Mutating a nanobody against an MmcQ/YjbR family protein

The target was a predicted DNA-binding protein of the MmcQ/YjbR family from Xanthomonadales, possibly a single domain of it.

Target sequence: MAKKASQRDLDSWLGRLPGVSTDVKWGADLCYLVRDKMFCVYCLEGEGKGSLSFKAGEDRFLELTDRPGFVPAPYLARAHWVKLDDTSVLPREELQALLRQAYDLIVAKLPKKVQKELAAG

Starting nanobody, numbered sequentially along the chain: QVQLVESGGGLVQAGGSLRLSCAASGSISGIYYMGWYRQAPGKERELVAAIRLDDGYTYYADSVKGRFTISRDNAKNTVYLQMNSLKPEDTAVYYCAADEGSEMLIYWGQGTQVTVSS

Backbone model:
């Protein structure tokens, strides 16, 4: 099994992406956003502490939820989000690629002007 | 399209108690957090307490820990805020809020006034 992804790991991996910001919602959810749209949520508190939810997209939702360790994200499955209760089930390189994909899915739906601004930075 | 209706506010003496209620209706299946914010005149709205509907995890601001309790009745889609040992500093308009995660939308109630007299 791989090493569990920490908040520090996520900050390092996702903080390099253009336009990424963070917000802690409800005192418990660390949200990673681009232009105020979430693409990844890390659970800070409670029984799900350390779990990671992110946008899988329509094309990969069924594929990912069929793999061991993935479930549809509660309350977010209609938006094709998945959840890993334990990130150590994936190699770190694969996890980073999935999180980059989540970011890209959100960016692709932004207005073209915004996409150009993000690419320039 | 979520409507939140608060009730239970009022005037109370310091040391007293109030119980706020918030009933949610409409398209509520995507709501995963509910909670209470408050706003005193001239101050920013602040999160007071929240409950995660997934697992029941509760959050409290430091200023209310040990005095306020958030709870819910899933059958009625209602959350409650039990406010004990009230202080004049708790005087504010209290707003119920609900987070619909897929759209990044927070829905707000109309607010209910809580006034704590000394």
């Amino acid at each position: 099994m791989a090493k569990k992804a920490s908040q520090r790991d996520l900050d390092s991996w996702l903080g390099r992406l253009p336009g990424v910001s963070t917000d802690v919602k409800w005192g418990a959810d660390l949200c990673y956003l681009v232009r105020d749209k979430m693409f990844c949520v890390y659970c800070l508190e409670g029984e799900g502490k350390g779990s990671l939810s992110f946008k899988a997209g329509e094309d990969r939702f069924l594929e990912l939820t069929d793999r061991p360790g993935f479930v549809p994200a509660p309350y977010l499955a209609r938006a094709h989000w998945v959840k890993l209760d334990d990130t150590s089930v994936l190699p770190r390189e694969e996890l980073q690629a999935l999180l980059r994909q989540a970011y890209d899915l959100i960016v692709a739906k932004l207005p073209k002007k915004v996409q150009k601004e993000l690419a320039a930075g | 399209q979520v409507q939140l209706v608060e009730s239970g506010g009022g005037l109370v003496q310091a040391g007293g108690s109030l119980r706020l209620s918030c009933a949610a209706s409409g398209s509520i299946s995507g709501i995963y957090y509910m909670g209470w914010y408050r706003q005193a005149p001239g101050k920013e709205r602040e999160l007071v307490a929240a409950i995660r509907l997934d697992d029941g995890y509760t959050y409290y601001a430091d200023s209310v820990k040990g005095r306020f309790t958030i709870s819910r009745d899933n059958a009625k889609n209602t959350v409650y805020l039990q406010m004990n040992s009230l202080k004049p500093e708790d005087t504010a308009v209290y707003y119920c809020a609900a987070d619909e995660g897929s759209e990044m939308l927070i829905y707000w109630g109309q607010g209910t006034q809580v006034t704590v007299s000394s």

Every structure and binding outcome here came from computation, and nothing was measured experimentally.

The first mutant, Y32L in CDR1, left predicted affinity about the same. The nanobody's tyrosine had rested against target Y75, and leucine did likewise. An aliphatic side chain could apparently cover this ring as well as an aromatic one. The starting design remained the running best.

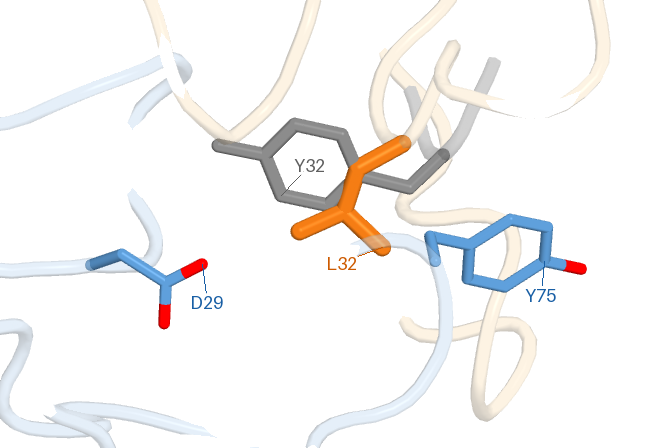
Y32L is shown near target D29 and Y75, with the old side chain in gray, the new one in orange and target residues in blue. These views use one predicted model apiece and draw its polar contacts as dashes; the description keeps to bonds found in a majority of the models.

With A50I+D54V in CDR2, predicted affinity again held steady. Isoleucine kept alanine's contact with target W26, while valine touched target P74 as well as Y75. Other contacts shifted: nanobody R52 gained a hydrogen bond to the backbone of target A28, for example, but nanobody D99 lost its bond to target W26. Gains and losses may have cancelled, and neither mutation was kept.

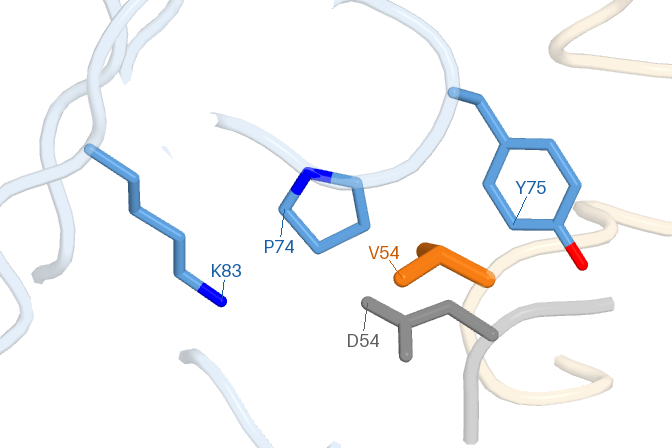
D54V is shown with target P74, Y75 and K83.

Predicted affinity rose with G101Y+M104E in CDR3. Glycine had only grazed target M38 and L76, whereas tyrosine lay against both, reached target K25 and D29, and hydrogen-bonded to D29. Glutamate preserved methionine's contact with target M38, added one with K37 and formed a hydrogen bond to the M38 backbone. Filling an empty space and adding polar anchors could both have helped, though this mutant could not separate them. It became the running best.

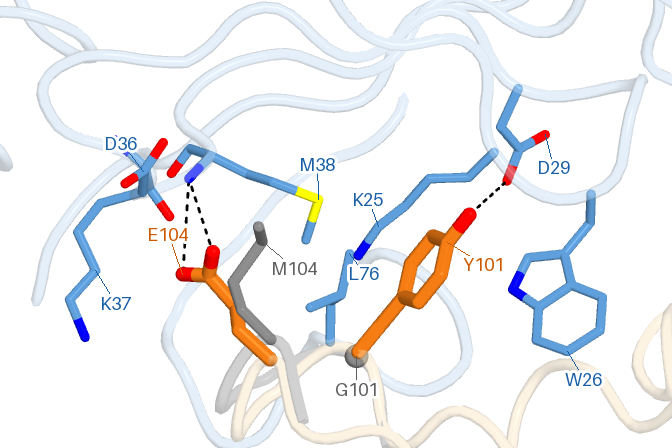
G101Y+M104E is shown with target K25, D29, K37, M38 and L76.

I31P+Y101K made predicted affinity fall sharply. In CDR1, proline was as marginal to target Y75 as isoleucine had been. Lysine formed a salt bridge with target D29 and still touched L76, but gave up the tyrosine's contacts with K25 and M38. Nanobody D99 also lost a salt bridge to target K25 that was present in the running best. The new charge pair may have been poor compensation for the ring, and proline may have constrained its loop. Both mutations were dropped.

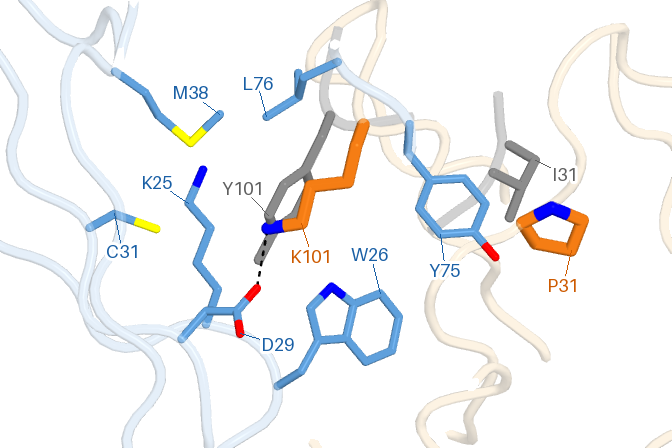
I31P+Y101K is shown with target K25, D29, M38, Y75 and L76.

Y57H in CDR2 made no appreciable difference to predicted affinity. Tyrosine had lain across target A28, E45 and G46, and histidine retained E45 and G46. A smaller flat ring seemed sufficient for this loop surface, but with nothing gained, tyrosine stayed.

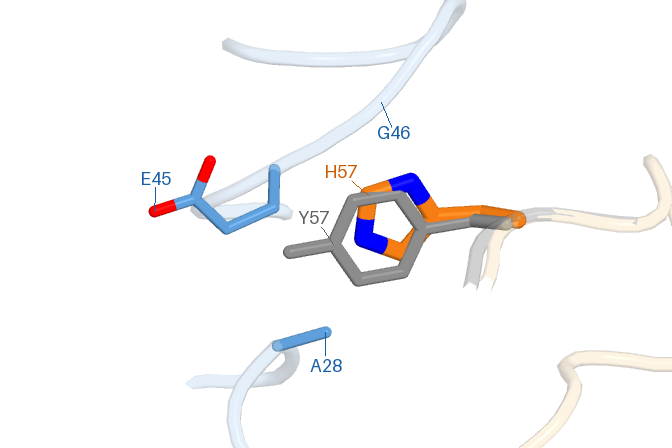
Y57H is shown with target A28, E45 and G46.

For Y32R+Y33H in CDR1, predicted affinity fell. Arginine stayed against target Y75 and added a salt bridge to D29. Histidine still touched target W26 but lost the tyrosine's contact and hydrogen bond with D29, and the bridge from nanobody D99 to target K25 disappeared. Since position 32 had already accepted leucine, position 33 was the likelier cause, although arginine was never tested alone. The running best was unchanged.

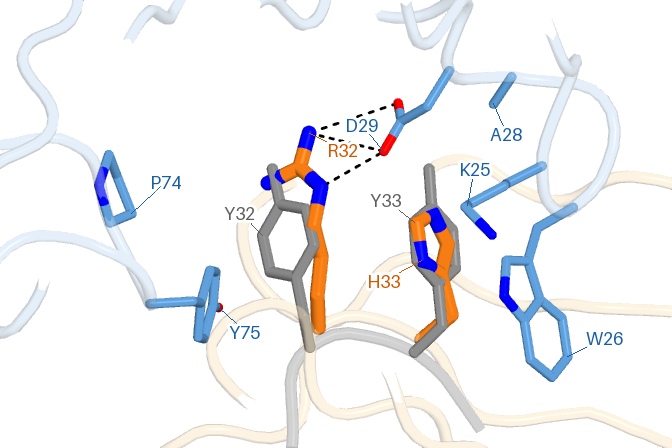
Y32R+Y33H is shown with target W26, D29 and Y75.

Y33L+L53I brought a steep fall in predicted affinity. The nanobody could no longer be placed reliably on the target, so there were no new contacts to interpret. Before the change, nanobody Y33 had engaged target W26 and D29, while L53 in CDR2 had only brushed target Y75. Losing the tyrosine's ring and hydroxyl was the more plausible explanation, in keeping with the previous mutant. The pair was discarded.

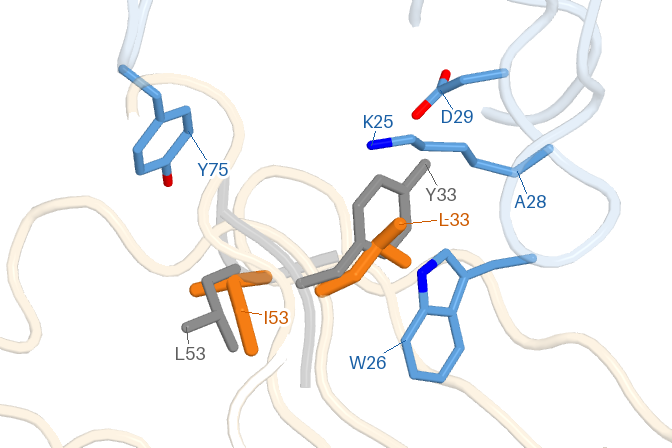
Y33L+L53I is shown with target W26, D29 and Y75.

When Y101K was made alone, predicted affinity fell. This time lysine lay against target M38 and L76 without bridging to D29. The tyrosine's contact with target K25 and its hydrogen bond to D29 were gone, as was the salt bridge from nanobody D99 to K25. This isolated a preference for tyrosine over lysine, probably because a broad ring with a polar tip could serve both sides of the site. The larger fall with I31P+Y101K suggested that proline had carried its own cost. Y101 was retained.

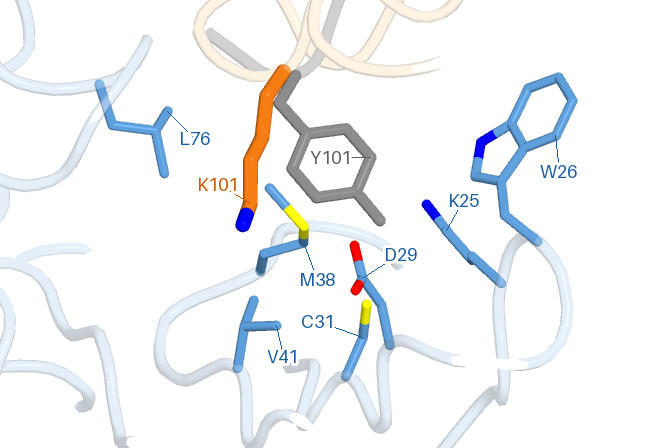
Y101K is shown with target K25, D29, M38 and L76.

S102A in CDR3 raised predicted affinity. Serine had sat loosely near target Y75, L76 and A79, while alanine settled against L76 and R78. A small nonpolar group probably suited the leucine and the arginine's hydrocarbon stem better than a hydroxyl did. The gain came despite the loss of the bridge between nanobody D99 and target K25, which cast doubt on that bridge as the cause of earlier falls. A102 joined Y101 and E104 in the running best.

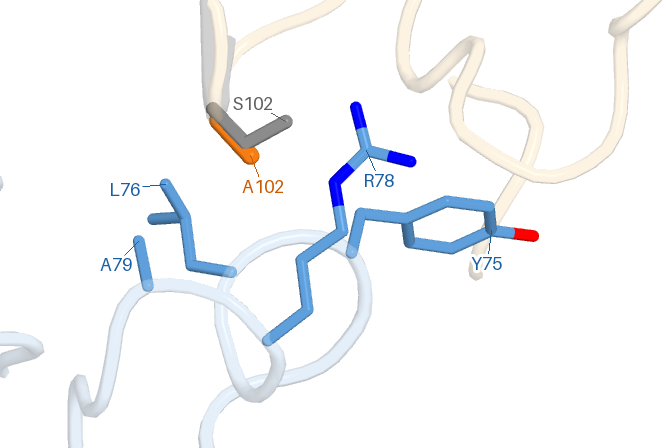
S102A is shown with target Y75, L76, R78 and A79.

Predicted affinity fell a long way with E100Y+E104M in CDR3. Nanobody E100 had formed a salt bridge with target R78, whereas tyrosine found no consistent partner. Methionine at 104 touched target M38 but lost the backbone hydrogen bond and the K37 contact, and nanobody A102 slipped off target L76. New bonds from CDR2 to target Y75 and K83 did not make up the difference. Removing acidic groups beside basic target residues was a likely cause, with the share of each mutation unknown. Neither was carried forward.

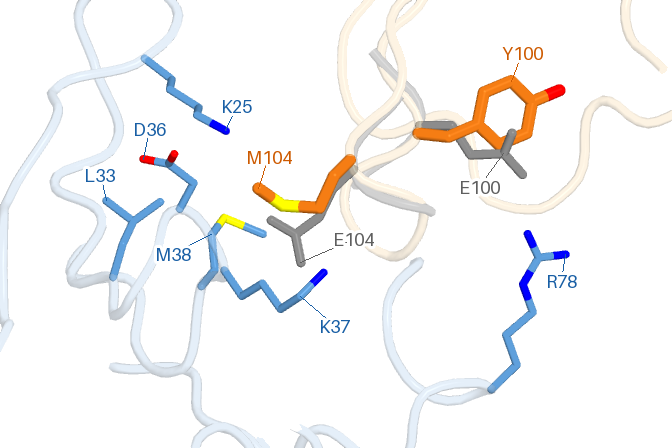
E100Y+E104M is shown with target K37, M38 and R78.

D54G in CDR2 had essentially no effect on predicted affinity, although glycine gave up most of the aspartate's contact with target Y75. Together with the earlier valine, this suggested that the side chain at 54 contributed little. The running best kept aspartate.

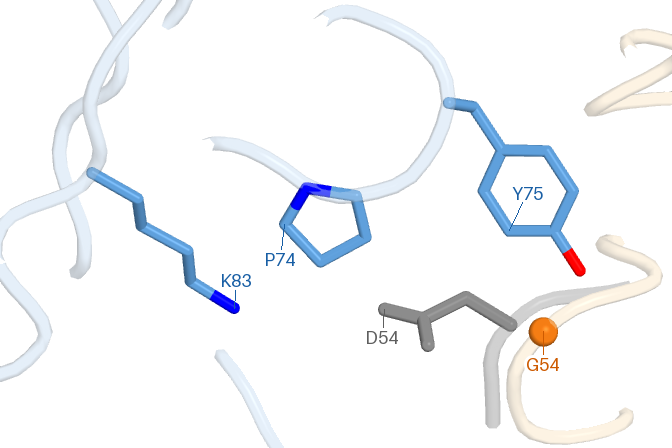
D54G is shown with target P74, Y75 and K83.

L53R+E100D produced a rise in predicted affinity. Where leucine had hardly reached target Y75, arginine lay against it, a pairing that can benefit from attraction between a cation and an aromatic ring. The shorter aspartate preserved the salt bridge to target R78. Nanobody D55 gained a hydrogen bond to the backbone of target E47, while nanobody D54 left target Y75. Either mutation could have driven the gain, and both entered the running best.

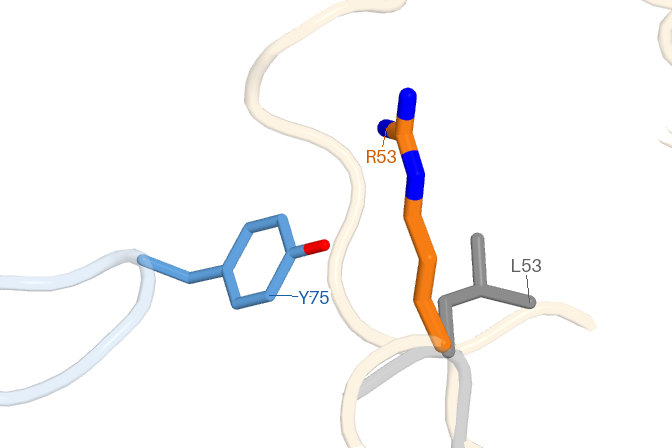
L53R is shown with target Y75.

The double reversion A102S+E104M sent predicted affinity down sharply. Serine lost alanine's close fit against target L76 and R78. Methionine still touched target K37 and M38 but lacked the backbone hydrogen bond. Nanobody D100 also lost its salt bridge to target R78, and the return of the bridge from nanobody D99 to target K25 was no remedy. The result agreed with the earlier benefit of alanine and supported glutamate at 104 without isolating it. A102 and E104 stayed.

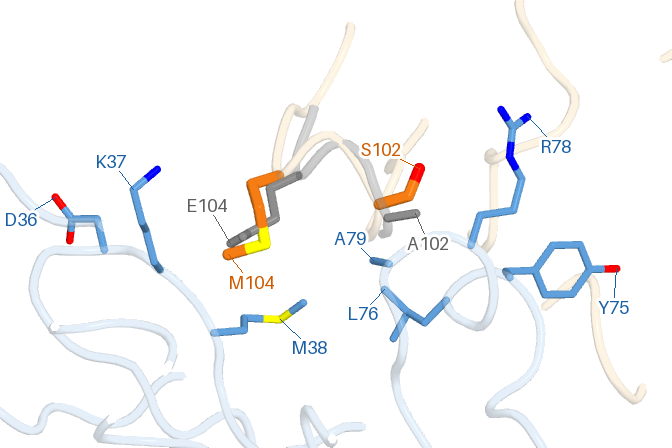
A102S+E104M is shown with target K37, M38, L76 and R78.

G35F, at the end of CDR1, caused a large fall in predicted affinity. Phenylalanine made direct contact with target W26, which glycine had scarcely touched. However, nanobody framework residue Y37 lost W26, and nanobody Y57 and Y59 lost target G46 and G27 as they formed new contacts with W26. The added ring probably took up room that the tryptophan needed, pushing it into a less favorable arrangement. Glycine was kept.

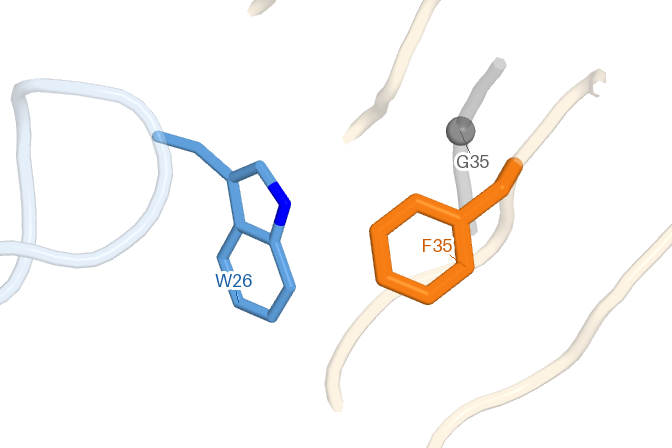
G35F is shown with target W26.

With Y57R, predicted affinity fell. Arginine hydrogen-bonded to the backbone of target E45 but abandoned the ring's contacts with A28, E45 and G46. Nanobody R52 lost its own bond to that backbone, and nanobody D55 lost its bond to target E47. Because histidine had been tolerated, this position appeared to prefer a flat ring to a long cation that might compete with R52. The mutation was set aside.

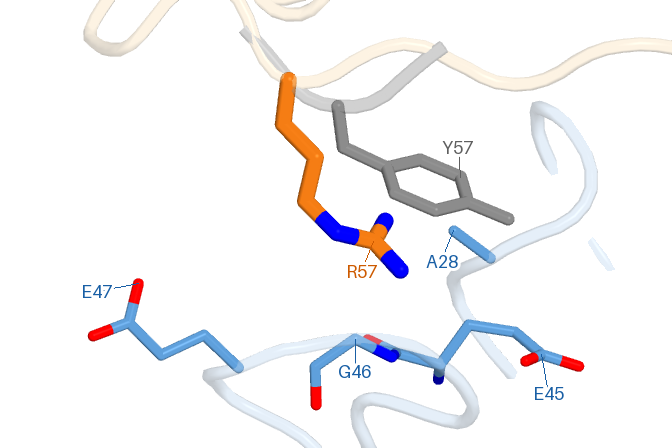
Y57R is shown with target A28, E45, G46 and E47.

Predicted affinity fell steeply for I31V+R52E. Valine, like isoleucine, only skimmed target Y75. In CDR2, arginine had formed a salt bridge with target D29 and a hydrogen bond to the E45 backbone, and glutamate held no lasting contact in its place. Reversing the charge beside an acidic patch was the probable cause, though it was not tested alone. New bonds elsewhere did not compensate, and both mutations were dropped.

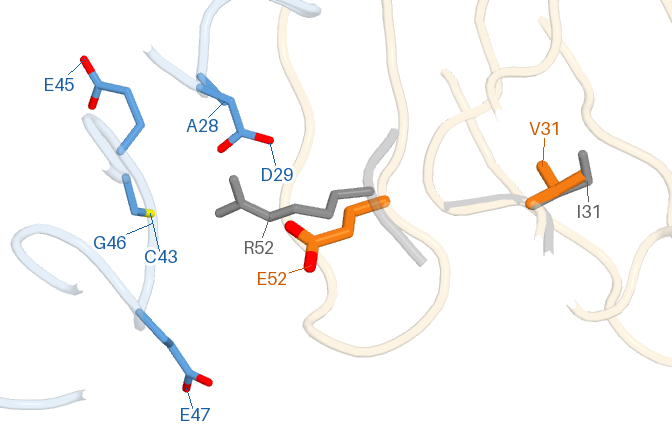
I31V+R52E is shown with target A28, D29, E45 and E47.

The best design overall carried L53R+E100D+G101Y+S102A+M104E. Its predicted affinity was far higher than that of the starting nanobody, and its interface was modelled with confidence.

Final sequence: QVQLVESGGGLVQAGGSLRLSCAASGSISGIYYMGWYRQAPGKERELVAAIRRDDGYTYYADSVKGRFTISRDNAKNTVYLQMNSLKPEDTAVYYCAADDYAEELIYWGQGTQVTVSS

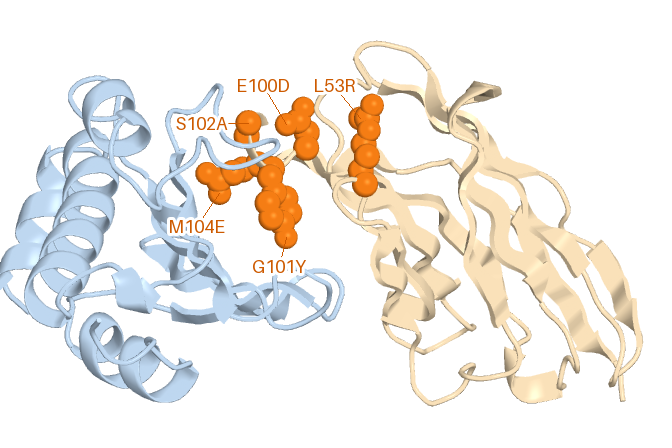
The final complex is shown with the target in pale blue, the nanobody in pale orange and the side chains that differ from the start as orange spheres.

Against this target, the predictions favored a roomy cradle for target W26, formed by nanobody Y33, Y37, L47, A50 and D99, with glycine at 35. Target D29 was best served by tyrosines at nanobody positions 33 and 101 and arginine at 52. In CDR3, the favored pattern was an acid at 100 for target R78, which nanobody E103 also bridged in the final model, alanine at 102 against target L76 and R78, and glutamate at 104 beside target K37 and M38. A ring at nanobody position 57 suited the loop at target E45 and G46, and arginine at 53 accompanied a gain at target Y75, while nanobody positions 32 and 54 were more forgiving. The predictions argued against bulk at 35 and against trading the rings at 57 or 101 for long cations. Less directly, they disfavored proline at 31, replacing Y33, reversing the charge at 52 and removing the acids at 100 and 104.